The target is the large ribosomal subunit protein uL22: MIEGRATARYVRTSAQKAKLVMDLIRGQSVDQALATLAFSRKRIAGDIAKVLRSAVSNAEQKEGASGDVDRMIVASCYADQGPSMKRIRPAPMGRAFRIVKRTAHLTVNVVEQDEESARAQRRRSHGRSSSGTGGKKKTSAKA

The starting binder is a nanobody (VHH): EVQLVESGGGVVQPGGSLRLSCVASRITIRSLLMAWYRQTPGNQRDWLATINEDGRAKYADSVKGRFTVSRDNAKNTVYLQMNSLRPEDTALYYCRDINYGYWGQGTLVTVSS

Predicted starting complex, target first:
Amino acid sequence: MIEGRATARYVRTSAQKAKLVMDLIRGQSVDQALATLAFSRKRIAGDIAKVLRSAVSNAEQKEGASGDVDRMIVASCYADQGPSMKRIRPAPMGRAFRIVKRTAHLTVNVVEQDEESARAQRRRSHGRSSSGTGGKKKTSAKA
Amino acid sequence: EVQLVESGGGVVQPGGSLRLSCVASRITIRSLLMAWYRQTPGNQRDWLATINEDGRAKYADSVKGRFTVSRDNAKNTVYLQMNSLRPEDTALYYCRDINYGYWGQGTLVTVSS
């Protein structure tokens, strides 16, 4: 099985915030996942997309990879908690308060499916990824 | 905004050759996976070839040996050399940036006697 994995360490986000976006793309084809991340206005989506792009390139470089990215899916992705930084900041009322700057480590793993499985996934994904085209109207049930 | 612009399509006899170009703007292709696809009316786009940043290329079985993809990073351009063309190669040909998911508008290739 052809796999590609990438990790971005010390990303300025919380693992919780990153997990919310990663849950949207887990199990999607690479094409769907890239579109989902590009359409998102959340700052972390850009960081996750960067990791996904690296994972795809790593998978393509593997010996035996077909070159057909449409056979690739996001098999797993997760965010690990990284170091946090605590800072003290003066408040307007004279009180000090703490600011916590969280970091996370973002990991994305893509795999290349065999031709048969990839065709089945593309059929489902095209039906779903075409949701904005309304014109897919009547037949997601037939796929 | 990012644009991929294909050119070089046209009408050619069976057995003929064409060279397609895909020029990218507002994105640098040097570190990107680039691909070629084609589409006939009513069908999904079919993957044809992918070229990686090192210039290594992989091809679909239907075009292997007849088509060659290459890149010129200095010109920000990807090429598709198509030889031994057949009527079934008639299609709209698209360039794709795999890493960011951008597509070109397509260039029409017609192979007819």

Residues are numbered sequentially along each chain, not by an antibody convention. The site on the target combines a helical face bearing Arg53, Val56, Ser57 and Glu60, a loop that includes Lys62 and Ala65 to Asp68, and the helical residues Asp31, Val69 and Asp70. All three of the binder's CDR loops reach this surface, as do its framework residues Tyr37 and Trp47.

All structures and binding outcomes here are computed predictions, not measurements. Each mutant carries one mutation in the binder and is compared with the working design, the best sequence up to that point.

## Mutant 1: L33H

With L33H in CDR1, the modelled interface deteriorates sharply. The original leucine rests against the target's Val56 and Glu60, whereas the mutant has no reliable bound arrangement. A flat, polar imidazole is probably a poor substitute for an aliphatic group beside a valine.

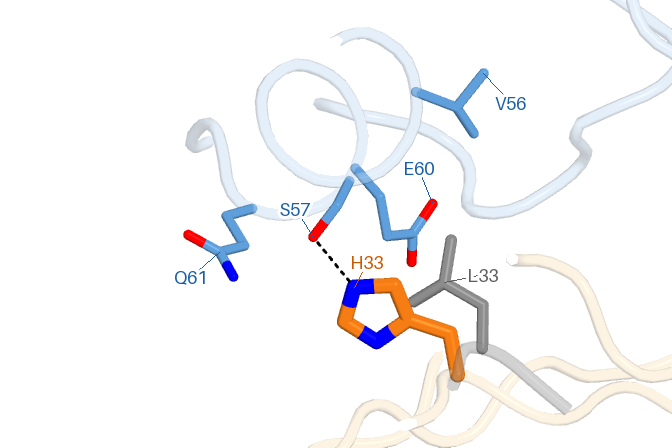
The L33H site with target Val56, Ser57, Glu60 and Gln61; in the close-ups, the old side chain is gray, the new one orange and target residues blue. Here and below, any dashes link polar atoms that lie close in one sampled model; a bond that most other predictions lack is treated as absent in the text.

## Mutant 2: I98L

The CDR3 mutation I98L gives a much poorer predicted binder. Ile98 makes a hydrophobic contact with target Val69, and with leucine the complex cannot be modelled convincingly. The two side chains are isomers, so the fit seems to depend on shape, perhaps on isoleucine's branch close to the backbone.

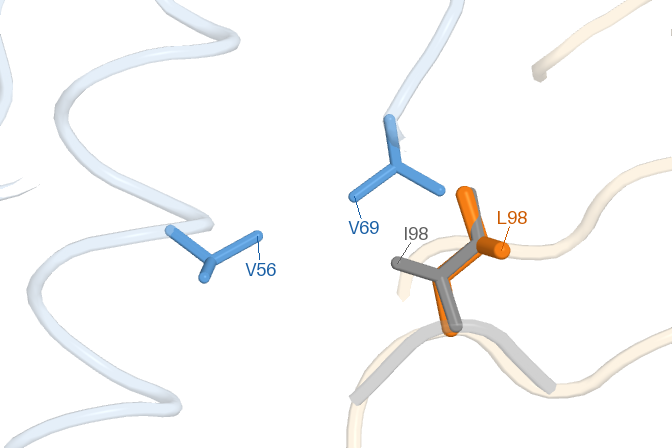
I98L laid onto the earlier pose, with target Val56 and Val69.

## Mutant 3: L33V

L33V is predicted to impair binding severely, and no dependable pose emerges. Valine is hydrophobic but one carbon shorter than leucine, and may fall short of target Val56 and Glu60. Together with the histidine result, this suggests that both reach and nonpolar character matter here.

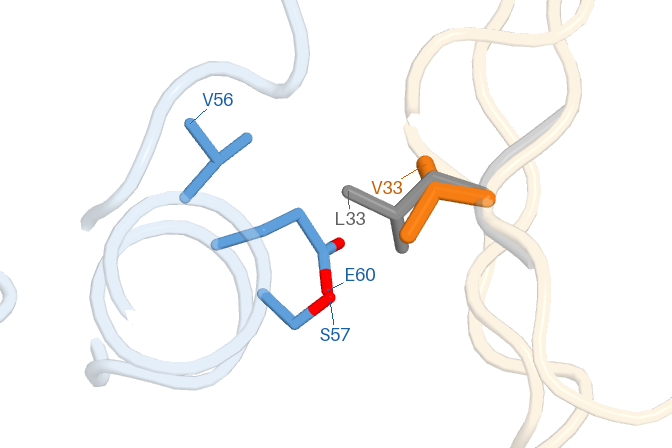
L33V laid onto the earlier pose, with target Val56, Ser57 and Glu60.

## Mutant 4: T50V

When T50V is introduced into CDR2, the modelled interface deteriorates greatly. Thr50 lies against target Gly67 and hydrogen-bonds to its backbone; the mutant's placement is uncertain. Valine has almost the same shape but a methyl in place of the hydroxyl, which points to the hydrogen bond as the important feature.

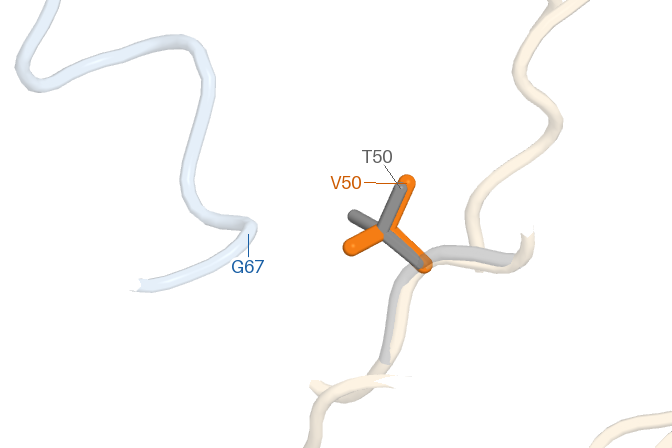
T50V laid onto the earlier pose, with target Gly67.

## Mutant 5: Y100F

Y100F, in CDR3, is predicted to improve binding. Both the old and the new ring lie against target Arg53, so the contacts do not explain the gain. Possibly the tyrosine hydroxyl sheds water without finding a partner. This mutant becomes the working design.

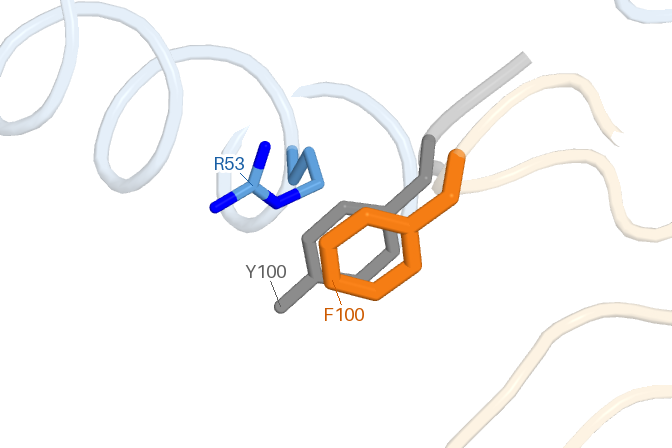
The Y100F site beside target Arg53.

## Mutant 6: F100D

F100D makes a far poorer predicted binder. The ring that met target Arg53 is gone, and no credible complex remains. Aspartate could in principle pair with arginine, but this position appears to need the broad surface that tyrosine and phenylalanine share.

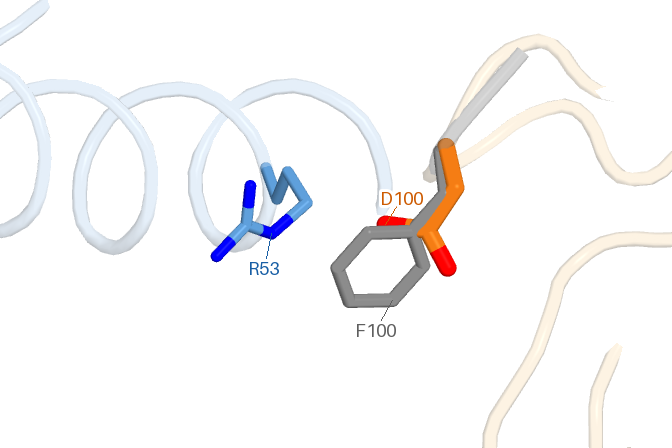
F100D laid onto the earlier pose, with target Arg53.

## Mutant 7: R96F

The modelled interface deteriorates drastically with R96F, in CDR3. Arg96 forms salt bridges with both Asp31 and Asp70 of the target, while the mutant finds no convincing position. Phenylalanine offers neither charge nor hydrogen bonds, and would probably leave the two carboxylates poorly compensated.

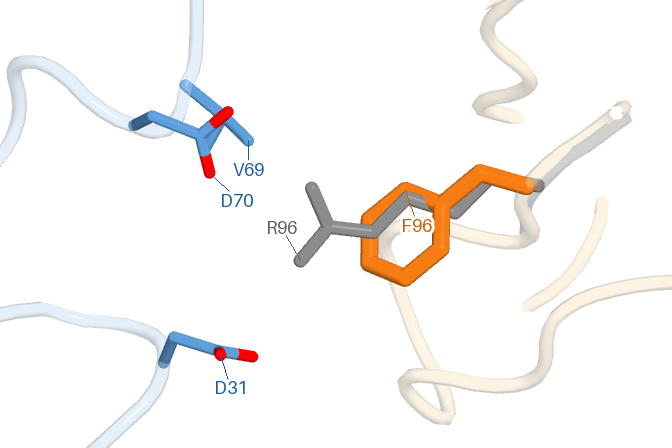
R96F laid onto the earlier pose, with target Asp31, Val69 and Asp70.

## Mutant 8: K58N

In CDR2, K58N is predicted to impair binding heavily. Lys58 forms a salt bridge with target Glu60, hydrogen-bonds to that residue's backbone and runs along Ala65, Ser66 and Gly67. With asparagine, the pose becomes unreliable. The amide can donate hydrogen bonds, but is likely too short, and it lacks the charge.

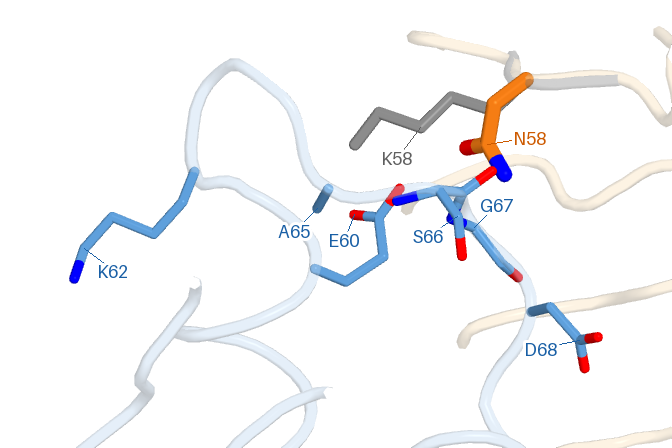
K58N laid onto the earlier pose, with target Glu60, Lys62 and Ala65 to Asp68.

## Mutant 9: K58S

The K58S mutant is a much poorer predicted binder, with no well-defined complex. Serine is shorter still, and presumably cannot both follow the target loop and reach Glu60 as lysine does. Polarity alone appears insufficient.

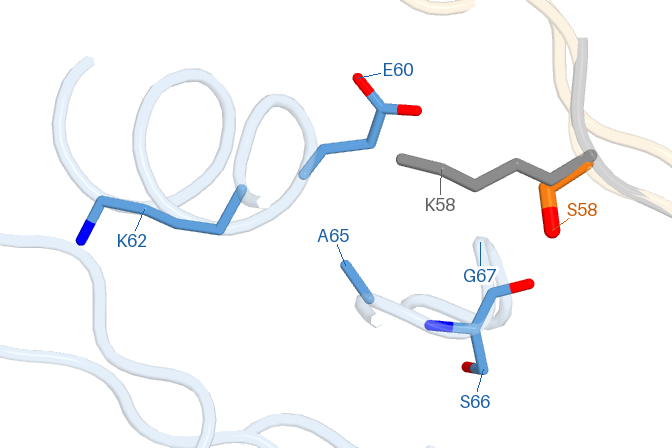
K58S laid onto the earlier pose, with target Glu60, Lys62 and Ala65 to Gly67.

## Mutant 10: N99W

With N99W in CDR3, the modelled interface improves greatly. Asn99 touches target Arg53 and hydrogen-bonds to Ser57. Tryptophan gives up that hydrogen bond but lies against both Arg53 and Val56. Its large indole plausibly suits a patch formed by a valine and the long side chain of an arginine.

The binder also shifts. Its Lys58 loses the salt bridge to target Glu60 but gains hydrogen bonds to the backbone of Lys62 and Ala65. Binder Leu33 parts from Glu60, and binder Thr50 loses its packing with Gly67 while keeping the hydrogen bond. The gain may therefore reflect the new pose as well as the ring itself. The working design now carries Y100F and N99W.

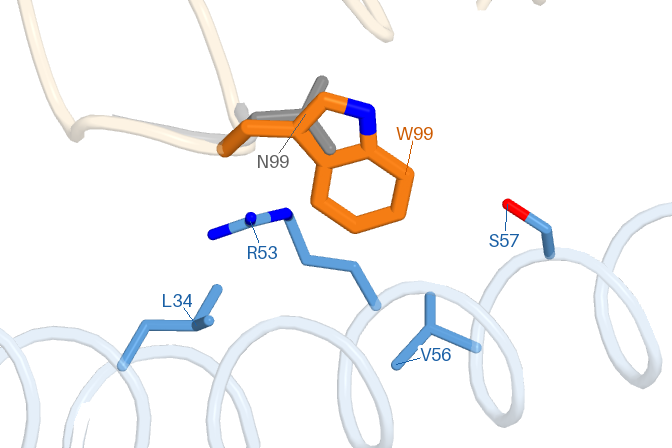
N99W with the old binder laid onto the new pose, showing target Leu34, Arg53, Val56 and Ser57.

## Mutant 11: Y59L

Y59L, in CDR2, leaves predicted binding essentially unchanged. Tyr59 only grazes target Ser66, and leucine makes no lasting contact, although the pose moves. The position seems peripheral, and the working design keeps its tyrosine.

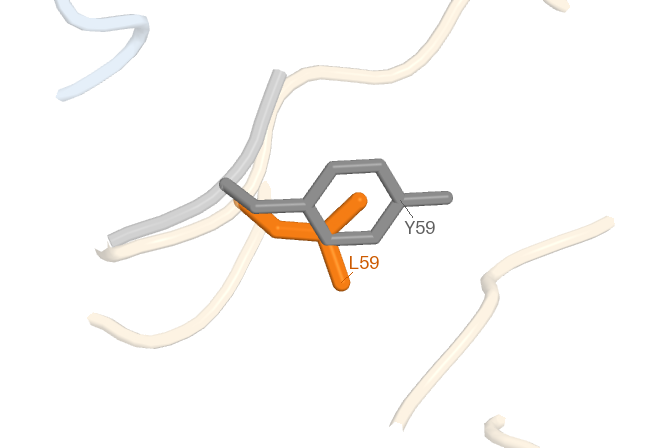
The Y59L site, with no target residue close enough to be drawn.

## Mutant 12: W99E

W99E is predicted to impair binding profoundly. The indole that covered target Arg53 and Val56 is removed, and the mutant has no trustworthy pose. Any attraction between glutamate and the arginine apparently fails to repay the lost surface and the cost of placing a charge near valine.

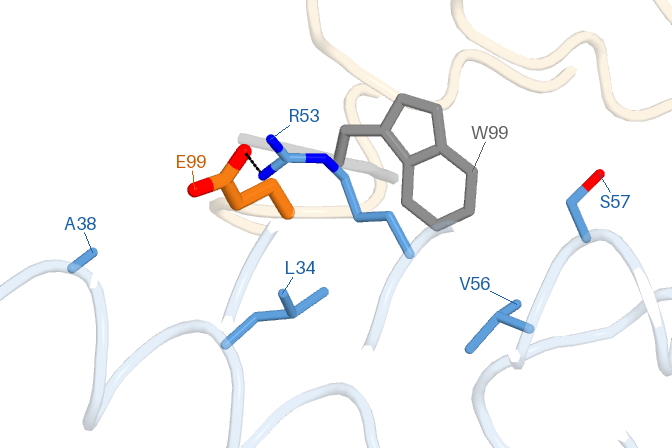
The W99E site with target Leu34, Ala38, Arg53, Val56 and Ser57.

## Mutant 13: E53S

After E53S in CDR2, the modelled interface is about as good as before. The binder's Glu53 merely brushes target Ser57, and the new serine has no consistent partner. The pose shifts and binder Phe100 regains a contact with target Arg53 that had lapsed in the working design, but without net benefit. The mutation is not kept.

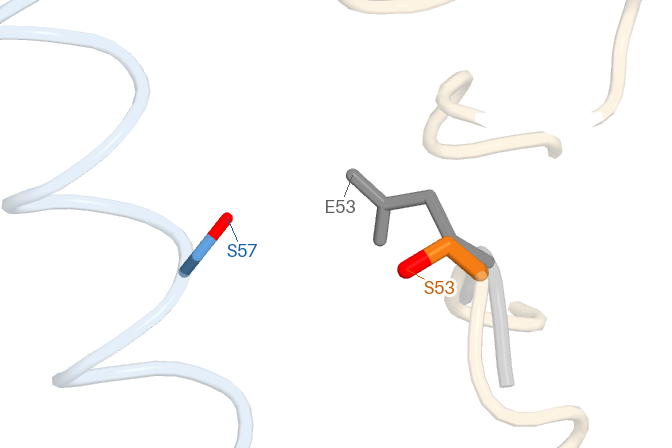
The E53S site near target Ser57.

## Mutant 14: E53Q

The E53Q mutant is neither a better nor a poorer predicted binder. Glutamine loses the marginal contact with target Ser57, while a shift in pose lets binder Asn52 hydrogen-bond to target Glu60. Neither charge nor length seems important at binder position 53, and the working design stays the same.

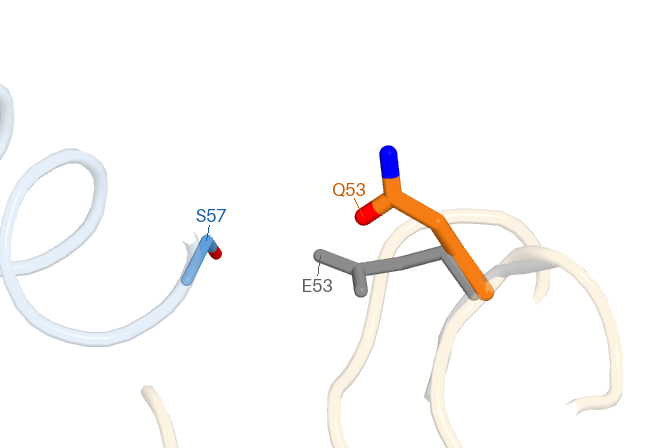
The E53Q site near target Ser57.

## Mutant 15: K58A

K58A causes the modelled interface to deteriorate severely. In the working design, Lys58 hydrogen-bonds to the backbone of target Glu60, Lys62 and Ala65 and lies along Ser66 and Gly67. Alanine cannot form these side-chain hydrogen bonds, and no reliable complex is found. Since the salt bridge is already absent, lysine's value probably lies in delivering a charged donor to the backbone carbonyls.

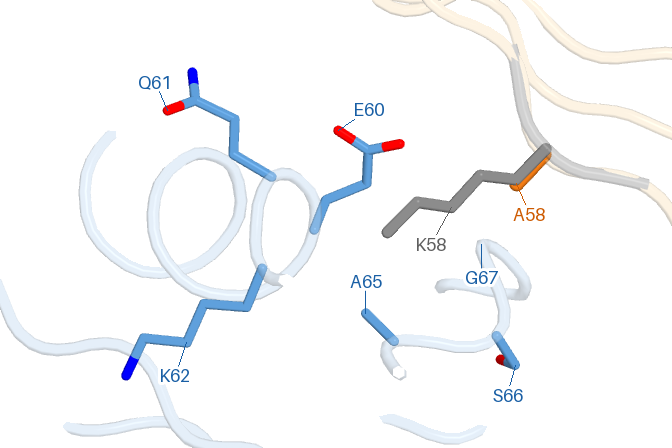
K58A laid onto the earlier pose, with target Glu60, Gln61, Lys62 and Ala65 to Gly67.

## Mutant 16: I98D

With I98D, the nanobody is a far poorer predicted binder and its placement is in doubt. A carboxylate replaces the hydrocarbon that met target Val69, in a region that already holds the acidic Asp68 and Asp70. Given the leucine result, the position seems to need both isoleucine's shape and its hydrophobicity.

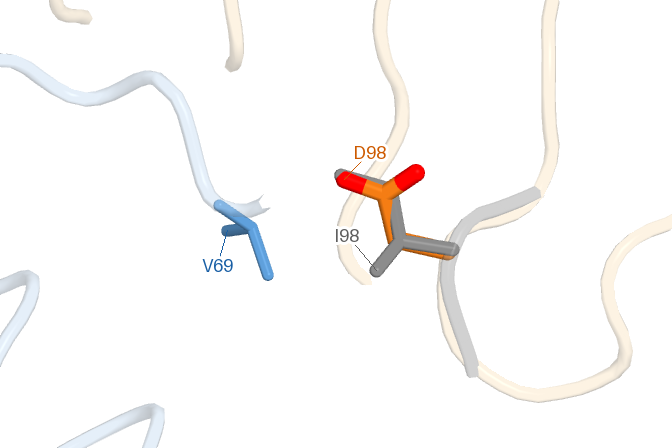
I98D laid onto the earlier pose, with target Val69.

## Mutant 17: W99V

W99V is predicted to impair binding strongly, leaving no settled pose. Valine is nonpolar, but probably too small to span target Arg53 and Val56 as tryptophan does. Across the residues tried here, the broad ring appears to be the advantage, beyond hydrophobicity alone.

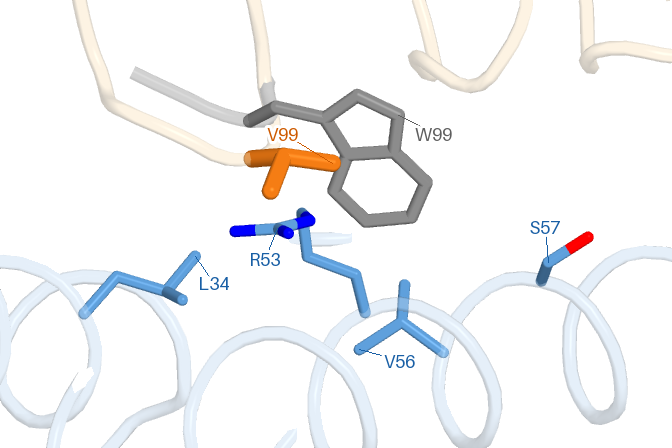
The W99V site with target Leu34, Arg53, Val56 and Ser57.

## Mutant 18: R96Y

On making R96Y, the modelled interface deteriorates markedly. The salt bridges to target Asp31 and Asp70 cannot form, and the mutant does not dock convincingly. Tyrosine adds a hydrogen-bond donor that phenylalanine lacks, yet neither ring substitutes for arginine, which suggests that the acidic pair calls for a positive charge.

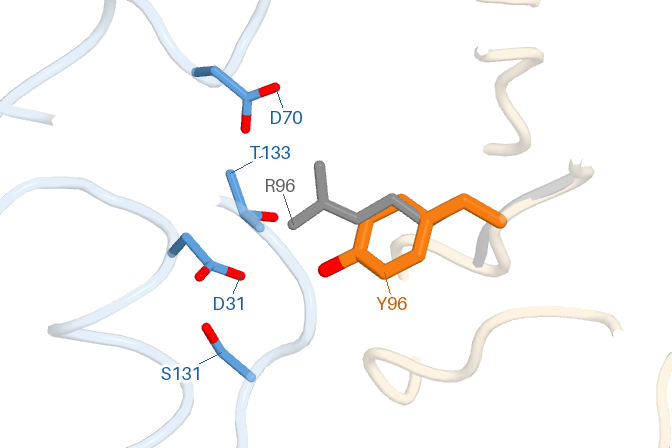
R96Y laid onto the earlier pose, with target Asp31, Asp70, Ser131 and Thr133.

## The resulting design

The best design overall is mutant 10, which combines N99W with Y100F. It is a far better predicted binder than the starting nanobody, and its interface is modelled with confidence.

Its sequence is: EVQLVESGGGVVQPGGSLRLSCVASRITIRSLLMAWYRQTPGNQRDWLATINEDGRAKYADSVKGRFTVSRDNAKNTVYLQMNSLRPEDTALYYCRDIWFGYWGQGTLVTVSS

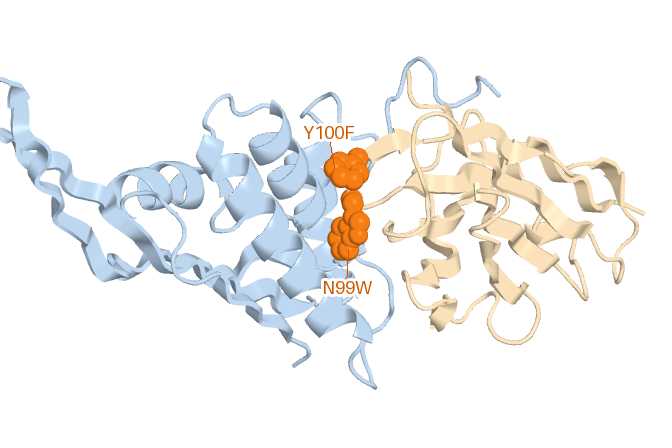
The final complex, with the target pale blue, the binder pale orange and the side chains that differ from the start as orange spheres.

## What the target asks of a binder

The predictions favor a large aromatic at binder position 99 to cover target Arg53 and Val56, and isoleucine at 98 against Val69. They favor arginine at 96 to bridge Asp31 and Asp70, lysine at 58 to reach the backbone of Glu60, Lys62 and Ala65, and threonine's hydroxyl at 50 for the Gly67 backbone. In the framework, Tyr37 hydrogen-bonds to target Asp70 and Trp47 lies against Gly67 and Asp68, though neither has been varied.

Leucine at binder position 33 and phenylalanine at 100 are also preferred, but both are tested only before the pose shifts, and neither is a main contact in the final model. Binder positions 53 and 59 tolerate the substitutions tried.

The models argue against acidic residues at binder positions 98 to 100, aromatic replacements for Arg96, and small side chains in place of Lys58 or Trp99. Even apparently conservative changes such as I98L, L33V and T50V carry a large predicted cost, so precise shape and hydrogen bonding seem to matter as much as general chemical class.